# Editing a nanobody against an Oxytricha methyltransferase

The target is an mRNA m(6)A methyltransferase from Oxytricha trifallax, possibly just one domain of it.

Target sequence: MRRSNKNSYQYQGCIKDQSMWNQIFSDHQVNELGNLFDAIVMDPPWNDTACKLGYQILKDIEIFKNIPIQKLQKNGYLFIWITNLKLESCLEYLKSIGYKRAEILTWVKLNEDKTLHSRIGFDLRHVTEFCVVARPDNKFSELKRISFTHNVPNIIISPVRLVSQKPYQLYEYIEQLLPNRKYAEIFGRPHNHRPYWTTIGNEAIYFLNGQPSKVNKQ

The starting binder is a 122-residue nanobody: QVQLQESGGGLVQAGGSLRLSCAASGTIANISRMGWYRQAPGKERELVASIFRNGYPDYADSVKGRFTISRDNAKNTVYLQMNSLKPEDTAVYYCAVNELDDDSDDSDYLYWGQGTQVTVSS

Predicted complex (target, then binder):
Amino acid sequence: MRRSNKNSYQYQGCIKDQSMWNQIFSDHQVNELGNLFDAIVMDPPWNDTACKLGYQILKDIEIFKNIPIQKLQKNGYLFIWITNLKLESCLEYLKSIGYKRAEILTWVKLNEDKTLHSRIGFDLRHVTEFCVVARPDNKFSELKRISFTHNVPNIIISPVRLVSQKPYQLYEYIEQLLPNRKYAEIFGRPHNHRPYWTTIGNEAIYFLNGQPSKVNKQ
Amino acid sequence: QVQLQESGGGLVQAGGSLRLSCAASGTIANISRMGWYRQAPGKERELVASIFRNGYPDYADSVKGRFTISRDNAKNTVYLQMNSLKPEDTAVYYCAVNELDDDSDDSDYLYWGQGTQVTVSS
């Protein structure tokens, strides 16, 4: 695939950094659907400590309050990596921003030798991770929703990568579901240099027009 | 399944203010977006403002800077503060509420209040 340097951006900063968000809003144009990005992937730094559910929900919602979803897209899709303990928090967050869970994508994790990558959970051994696929309500909006192509399965079976990395197959799935669009990853890592992808996170390298640039100072 | 009770309309001189309120009751657990439409005589119903459960507002261009939408999630009530009213704001104002059904797309509903008259005299 030919990568276009003009359409790959990276933004370094905390989600609480309004100057970072303002730069993103200035650098990108809203499209005919009301979106800066038609798909947004999130891998939130969930609080994985054993906590009461109520405490976890409040803390997770506080993290999410600083992500301006409604400014980033009006008629697009969210892809949110979750853990087993975070499903309820994720659904409450989605409801609070006018989004509805549409699908759940399952990642079956493998070792290098193609055996299942197993970790001890509370009651079972865990070999999967989940990505919630969500879309906005369409009752208040007159904008037409993007149609998925319906050409990918709800499962990824692939080896684990470096620490905390999610499978690159998700990005390929999104590009197949929503071809010729603009995409974003929040809490992203600097190693993602895909054309038409904007990476937002503490380790992101700032690219303008697809060219590397110096990390912006505070 | 969702019932809406609107209040706060009336007659006001141009430049004046009114505050509308709308309380939702019934099956309210999945209410996400609440807002206001209006319909002037001989015109189509138009969206005025809406607000998500997280507090993010959206406004029609014609009312930005003059109207403020807010909601009290504990009371399931939405408010529209209308300042600097103009005669062209004269309309029946309708509360609207979106209920999201977790089970399917085609179960989502938009519920309507009965409307409250706002009249702005010159």

Numbering runs sequentially along each chain, not by an antibody scheme. The site spans helical target residues (Gln70, Lys71 and the stretch from Leu91 to Ile97), a strand carrying Lys100, and a loop from Asp137 to Ser141. Every structure and binding effect here is computed, and none is measured in an experiment.

Each trial edits the best design so far, called the reference, and is compared with it.

## The strand and the neighbouring loop

What does R33P do in CDR1, where the binder's Arg33 lies against target Phe140? Predicted binding is weaker, and the edit is dropped. The variant has no reliable docked position. Proline probably removes part of the cover over the aromatic ring, and may also strain the backbone.

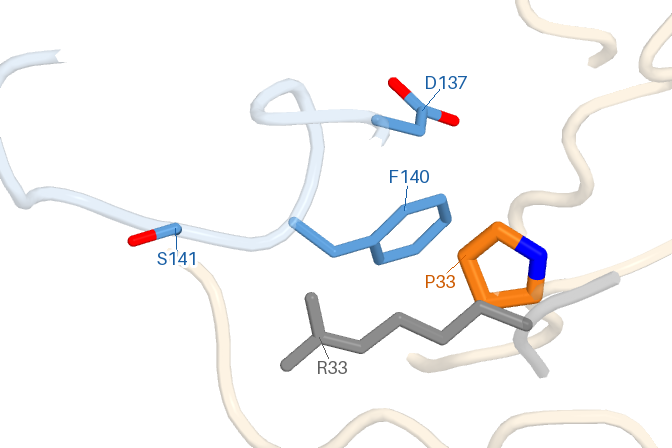
R33P near target Asp137, Phe140 and Ser141, with the old side chain gray, the new one orange and target residues blue. Here and below, any dashes link polar atoms that lie close in one sampled model; the text follows the consensus of the predictions, so the two can differ.

How does L100I fare in CDR3, where the binder's Leu100 touches target Gly98 and Asp137? Predicted affinity rises, and this variant becomes the reference. Isoleucine keeps those contacts and adds target Lys100, although binder Asp105 loses its salt bridge to target Arg135. Branching nearer the backbone may fit the strand's surface better.

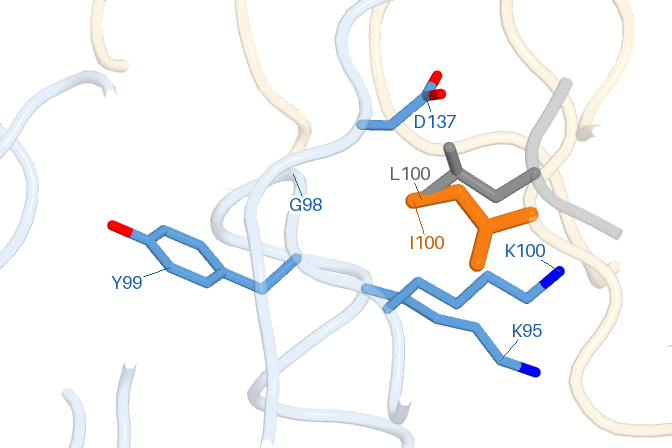
L100I among target Lys95, Gly98, Tyr99, Lys100 and Asp137.

What follows from D108S, given that the binder's Asp108 forms a salt bridge with target Lys100, touches Lys139 and sits near the like-charged Asp137? Predicted binding is about the same, so the reference stands. Serine gives up the salt bridge, hydrogen-bonds to Asp137 and still touches Lys139. The lost attraction may be offset by the new bond and the relief from repulsion.

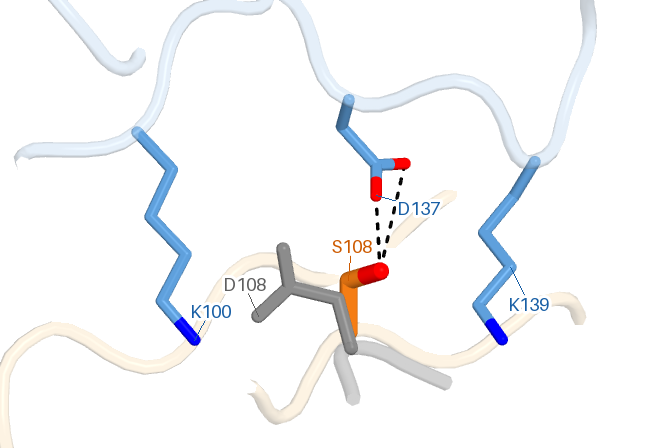
D108S beside target Lys100, Asp137 and Lys139.

What about S107R, at a CDR3 serine with no lasting target contact? Predicted affinity falls sharply, and Ser107 stays. No convincing complex emerges, and there is no lost contact to explain why. A long, positive side chain might be unwelcome near target Lys139, or might reshape CDR3.

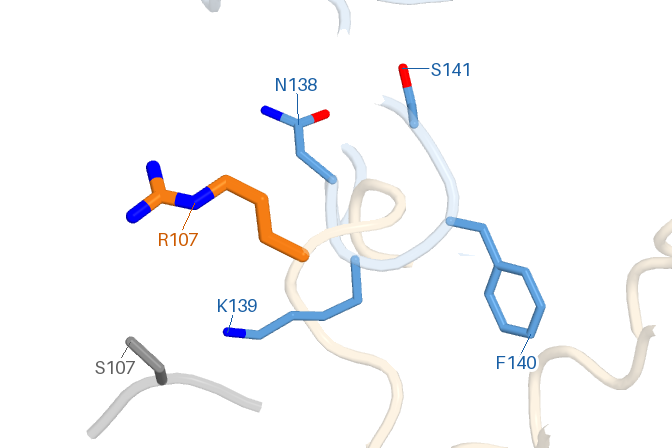
S107R, superimposed on the reference's pose, near target Asn138, Lys139, Phe140 and Ser141.

## CDR2 and the end of the helix

How does F52Y affect a binder ring that rests on target Ile97 and Gly98? Predicted binding is far weaker, so Phe52 is retained. The variant's placement is uncertain. Tyrosine adds only a hydroxyl, which suggests that this spot lacks either the room or a polar partner for it.

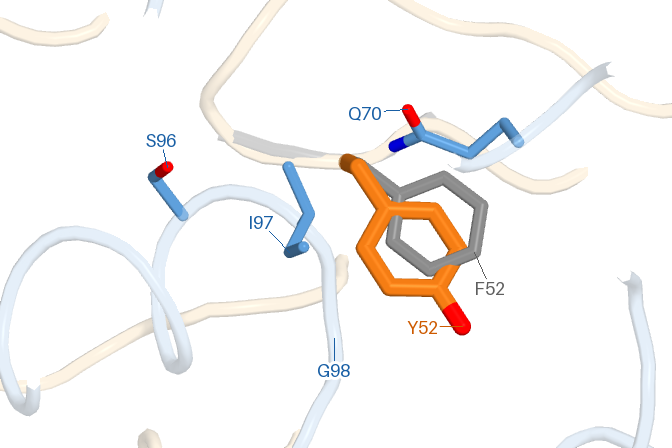
F52Y, superimposed on the reference's pose, near target Gln70, Ser96, Ile97 and Gly98.

What happens when S32R, F52Y and D108S come together? In the reference, binder Ser32 hydrogen-bonds to the backbone of target Lys95, Phe52 rests on Ile97 and Gly98, and Asp108 pairs with Lys100. Predicted affinity drops steeply, and the set is discarded. No dependable pose is found. F52Y alone does comparable damage, so this trial cannot tell us what Arg32 contributes.

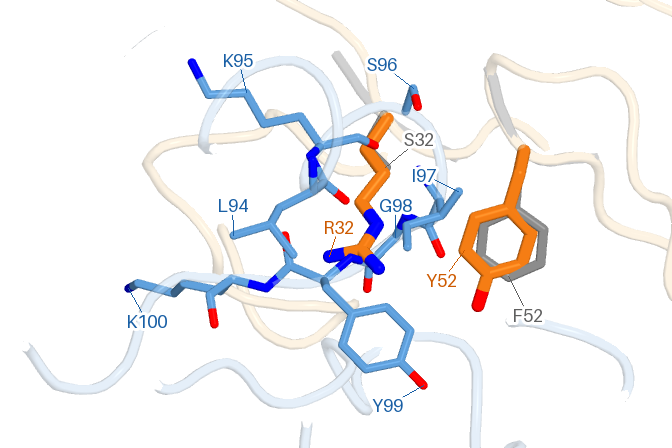
F52Y and S32R, superimposed on the reference's pose, along target residues Leu94 to Lys100.

What is the effect of N54Y? The binder's Asn54 hydrogen-bonds to target Gln70, shares a backbone hydrogen bond with Ser96, and nestles against Ser96 and Ile97. Predicted binding becomes much weaker, and the reference is unchanged. The variant cannot be placed with confidence. A bulky ring probably cannot reproduce the compact amide's bond to Gln70, and may disturb the backbone pairing too.

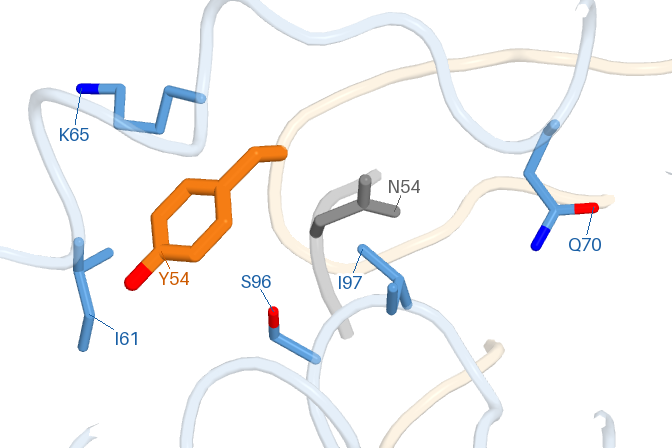
N54Y near target Ile61, Lys65, Gln70, Ser96 and Ile97.

## Around Phe140 and along CDR3

Where does G35S lead, when the binder's Gly35 only grazes target Phe140? Predicted affinity falls a long way, and glycine stays. No well-defined complex results. Binder Arg33, Tyr37, Leu47, Ser50 and Ala96 surround that ring, so the absence of a side chain at position 35 likely leaves the space it needs. A residue can matter while making almost no contact.

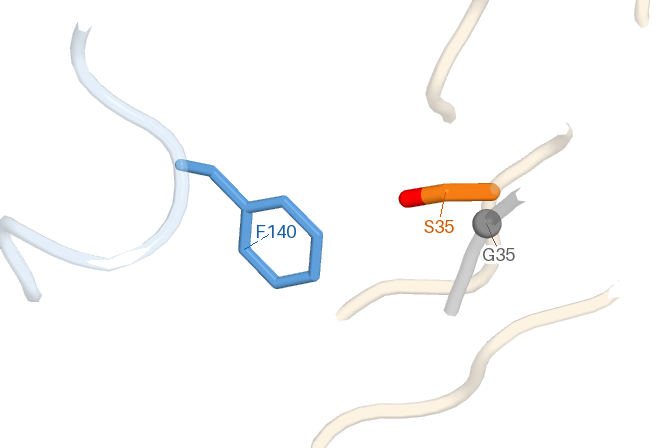
G35S next to target Phe140.

How does D101S turn out, at a CDR3 aspartate that just brushes target Lys100? Predicted binding is stronger, and the edit joins the reference. Serine makes equally little contact, so the contacts do not explain the gain. Removing a charge from this very acidic loop may ease repulsion within it.

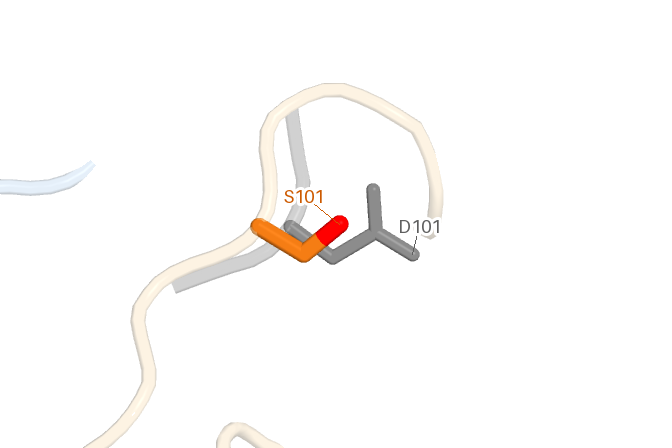
D101S, with no target residue close enough to be drawn.

What do I28T, N98L and D108S do together? Binder Ile28 has no persistent target contact, Asn98 touches target Phe140, and Asp108 pairs with Lys100 while lying against Asp137. Predicted affinity rises, and all three edits are carried forward.

Thr28 remains free of steady contacts, while Leu98 packs against target Asp137 and Phe140. Ser108 hydrogen-bonds to Asp137 and the backbone of Lys139. Elsewhere, binder Arg33 gains a hydrogen bond to target Ser141, Phe52 loses a contact with Gln70, and Ser104 loses its backbone bond to Lys100. A more hydrophobic neighbour for Phe140 plausibly helps, but this trial cannot divide the credit.

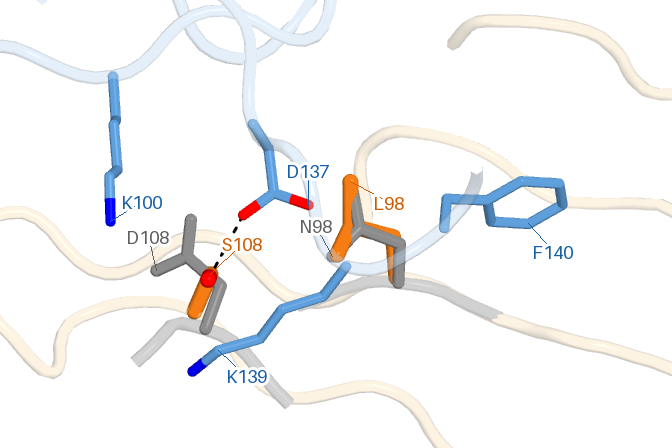
D108S and N98L with target Lys100, Asp137, Lys139 and Phe140.

What comes of combining G35I, Y56F and D102I? Binder Gly35 skims target Phe140, and Tyr56 lies on Gln70 and Lys71. Asp102 touches Leu91 and forms a salt bridge with Lys95, close to the like-charged Glu92. Predicted binding is much weaker, and none of these edits is kept. The variant settles into no trustworthy pose. Since even serine fares badly at position 35, isoleucine there could be enough, though losing the salt bridge or the tyrosine hydroxyl may contribute.

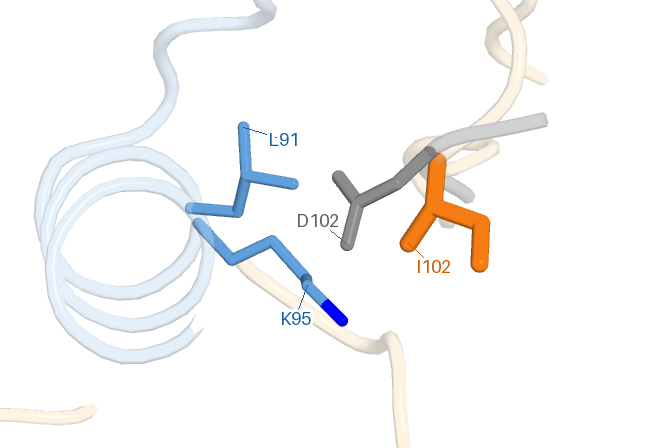
D102I, superimposed on the reference's pose, beside target Leu91 and Lys95.

What does the reversal S108D do, now that binder Ser108 hydrogen-bonds to target Asp137 and the Lys139 backbone? Predicted affinity falls, so serine stays. Aspartate regains the salt bridge to Lys100 and touches Lys139, but loses those hydrogen bonds. Binder Arg33 trades its bond to target Ser141 for a salt bridge with Asp137, Leu98 reaches Lys139, and Ser101 gains a backbone bond to Lys100.

Extra salt bridges thus need not improve a design. Serine is favored here although it makes no clear difference in the earlier reference, so its value seems to depend on its surroundings, perhaps including Leu98.

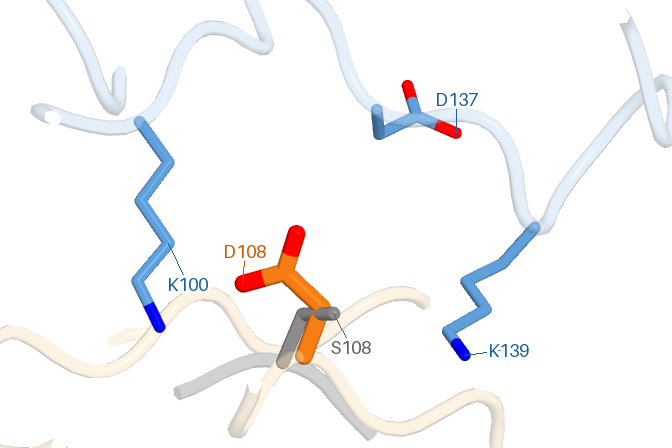
S108D beside target Lys100, Asp137 and Lys139.

How does L110I compare, where the binder's Leu110 leans on target Lys139 and Phe140? Predicted binding is essentially unchanged, and the reference keeps leucine. Isoleucine touches the same residues, suggesting that hydrophobic bulk matters more here than exact branching.

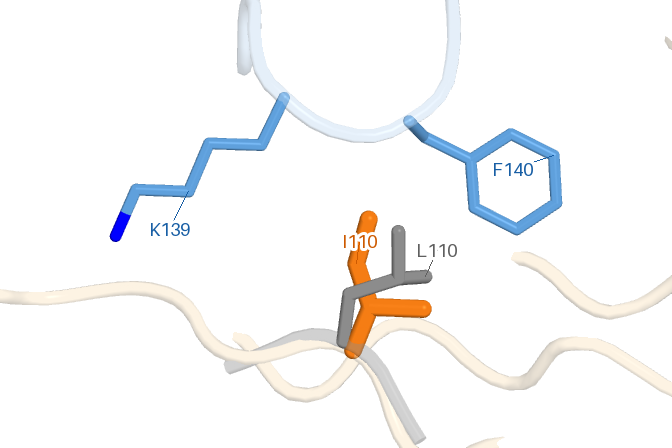
L110I against target Lys139 and Phe140.

What does L98K bring to a binder position wedged against target Asp137 and Phe140? Predicted affinity plunges, and Leu98 is retained. No credible docked arrangement appears. Although lysine could in principle pair with Asp137, burying its charge beside the aromatic ring probably costs too much. Asparagine and leucine, both accommodated here, are shorter and uncharged.

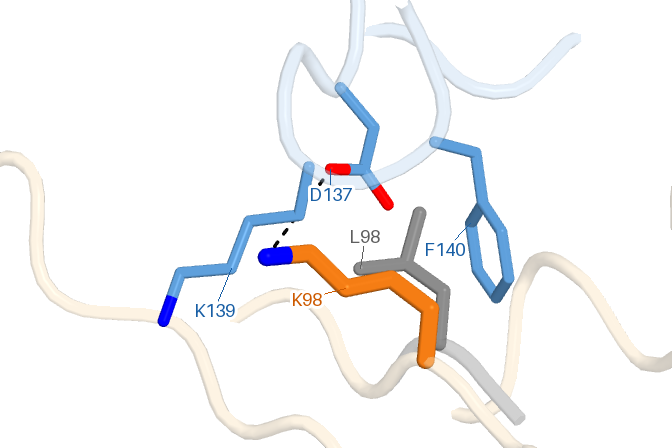
L98K near target Asp137, Lys139 and Phe140.

What results from Y56R, I100L and S107V together? Binder Tyr56 lies on target Gln70 and Lys71, Ile100 touches Lys95, Gly98 and Lys100, and Ser107 has no regular partner. Predicted binding is far weaker, and the set is rejected. Its pose is unresolved. I100L undoes an earlier gain, but the starting design docks with leucine there, so the other edits may share the blame. Arginine beside Lys71 could be repelled, though nothing isolates that effect.

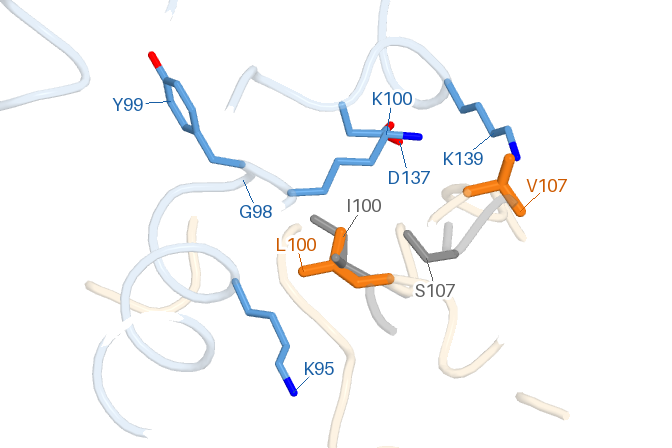
I100L and S107V, superimposed on the reference's pose, near target Lys95, Gly98, Lys100, Asp137 and Lys139.

## The whole interface

The best design overall carries I28T, N98L, L100I, D101S and D108S. Its predicted binding is far stronger than that of the starting nanobody, and its modelled interface is moderately confident.

Final sequence: QVQLQESGGGLVQAGGSLRLSCAASGTTANISRMGWYRQAPGKERELVASIFRNGYPDYADSVKGRFTISRDNAKNTVYLQMNSLKPEDTAVYYCAVLEISDDSDDSSYLYWGQGTQVTVSS

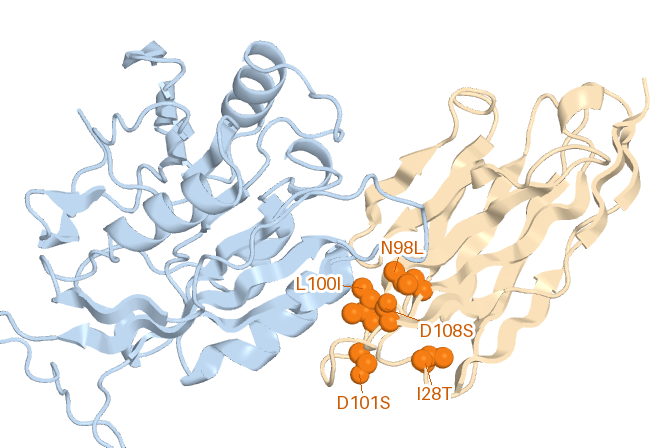
The final complex, with the target pale blue, the binder pale orange and side chains that differ from the start as orange spheres.

The predictions favor a close, largely nonpolar enclosure for target Phe140, built from binder Arg33, Tyr37, Leu47, Ser50, Ala96, Leu98 and Leu110. Position 35 is best left as glycine and position 98 uncharged, while 110 accepts leucine or isoleucine.

At the helices, they favor Phe52 against target Ile97 and Gly98, and the compact Asn54 bonding to Gln70 and Ser96. Binder Asn30, Ser32 and Asp102 engage target Lys95, Arg53 pairs with Glu92, and Tyr56 covers Gln70 and Lys71, although none of these positions is tested alone.

In CDR3, the preference is for the branched Ile100 against the target strand, a small neutral residue at 101 and, in the final setting, serine at 108 to hydrogen-bond with target Asp137 and Lys139. The predictions argue against proline at 33, a side chain at 35, tyrosine at 52 or 54, lysine at 98 and arginine at 107.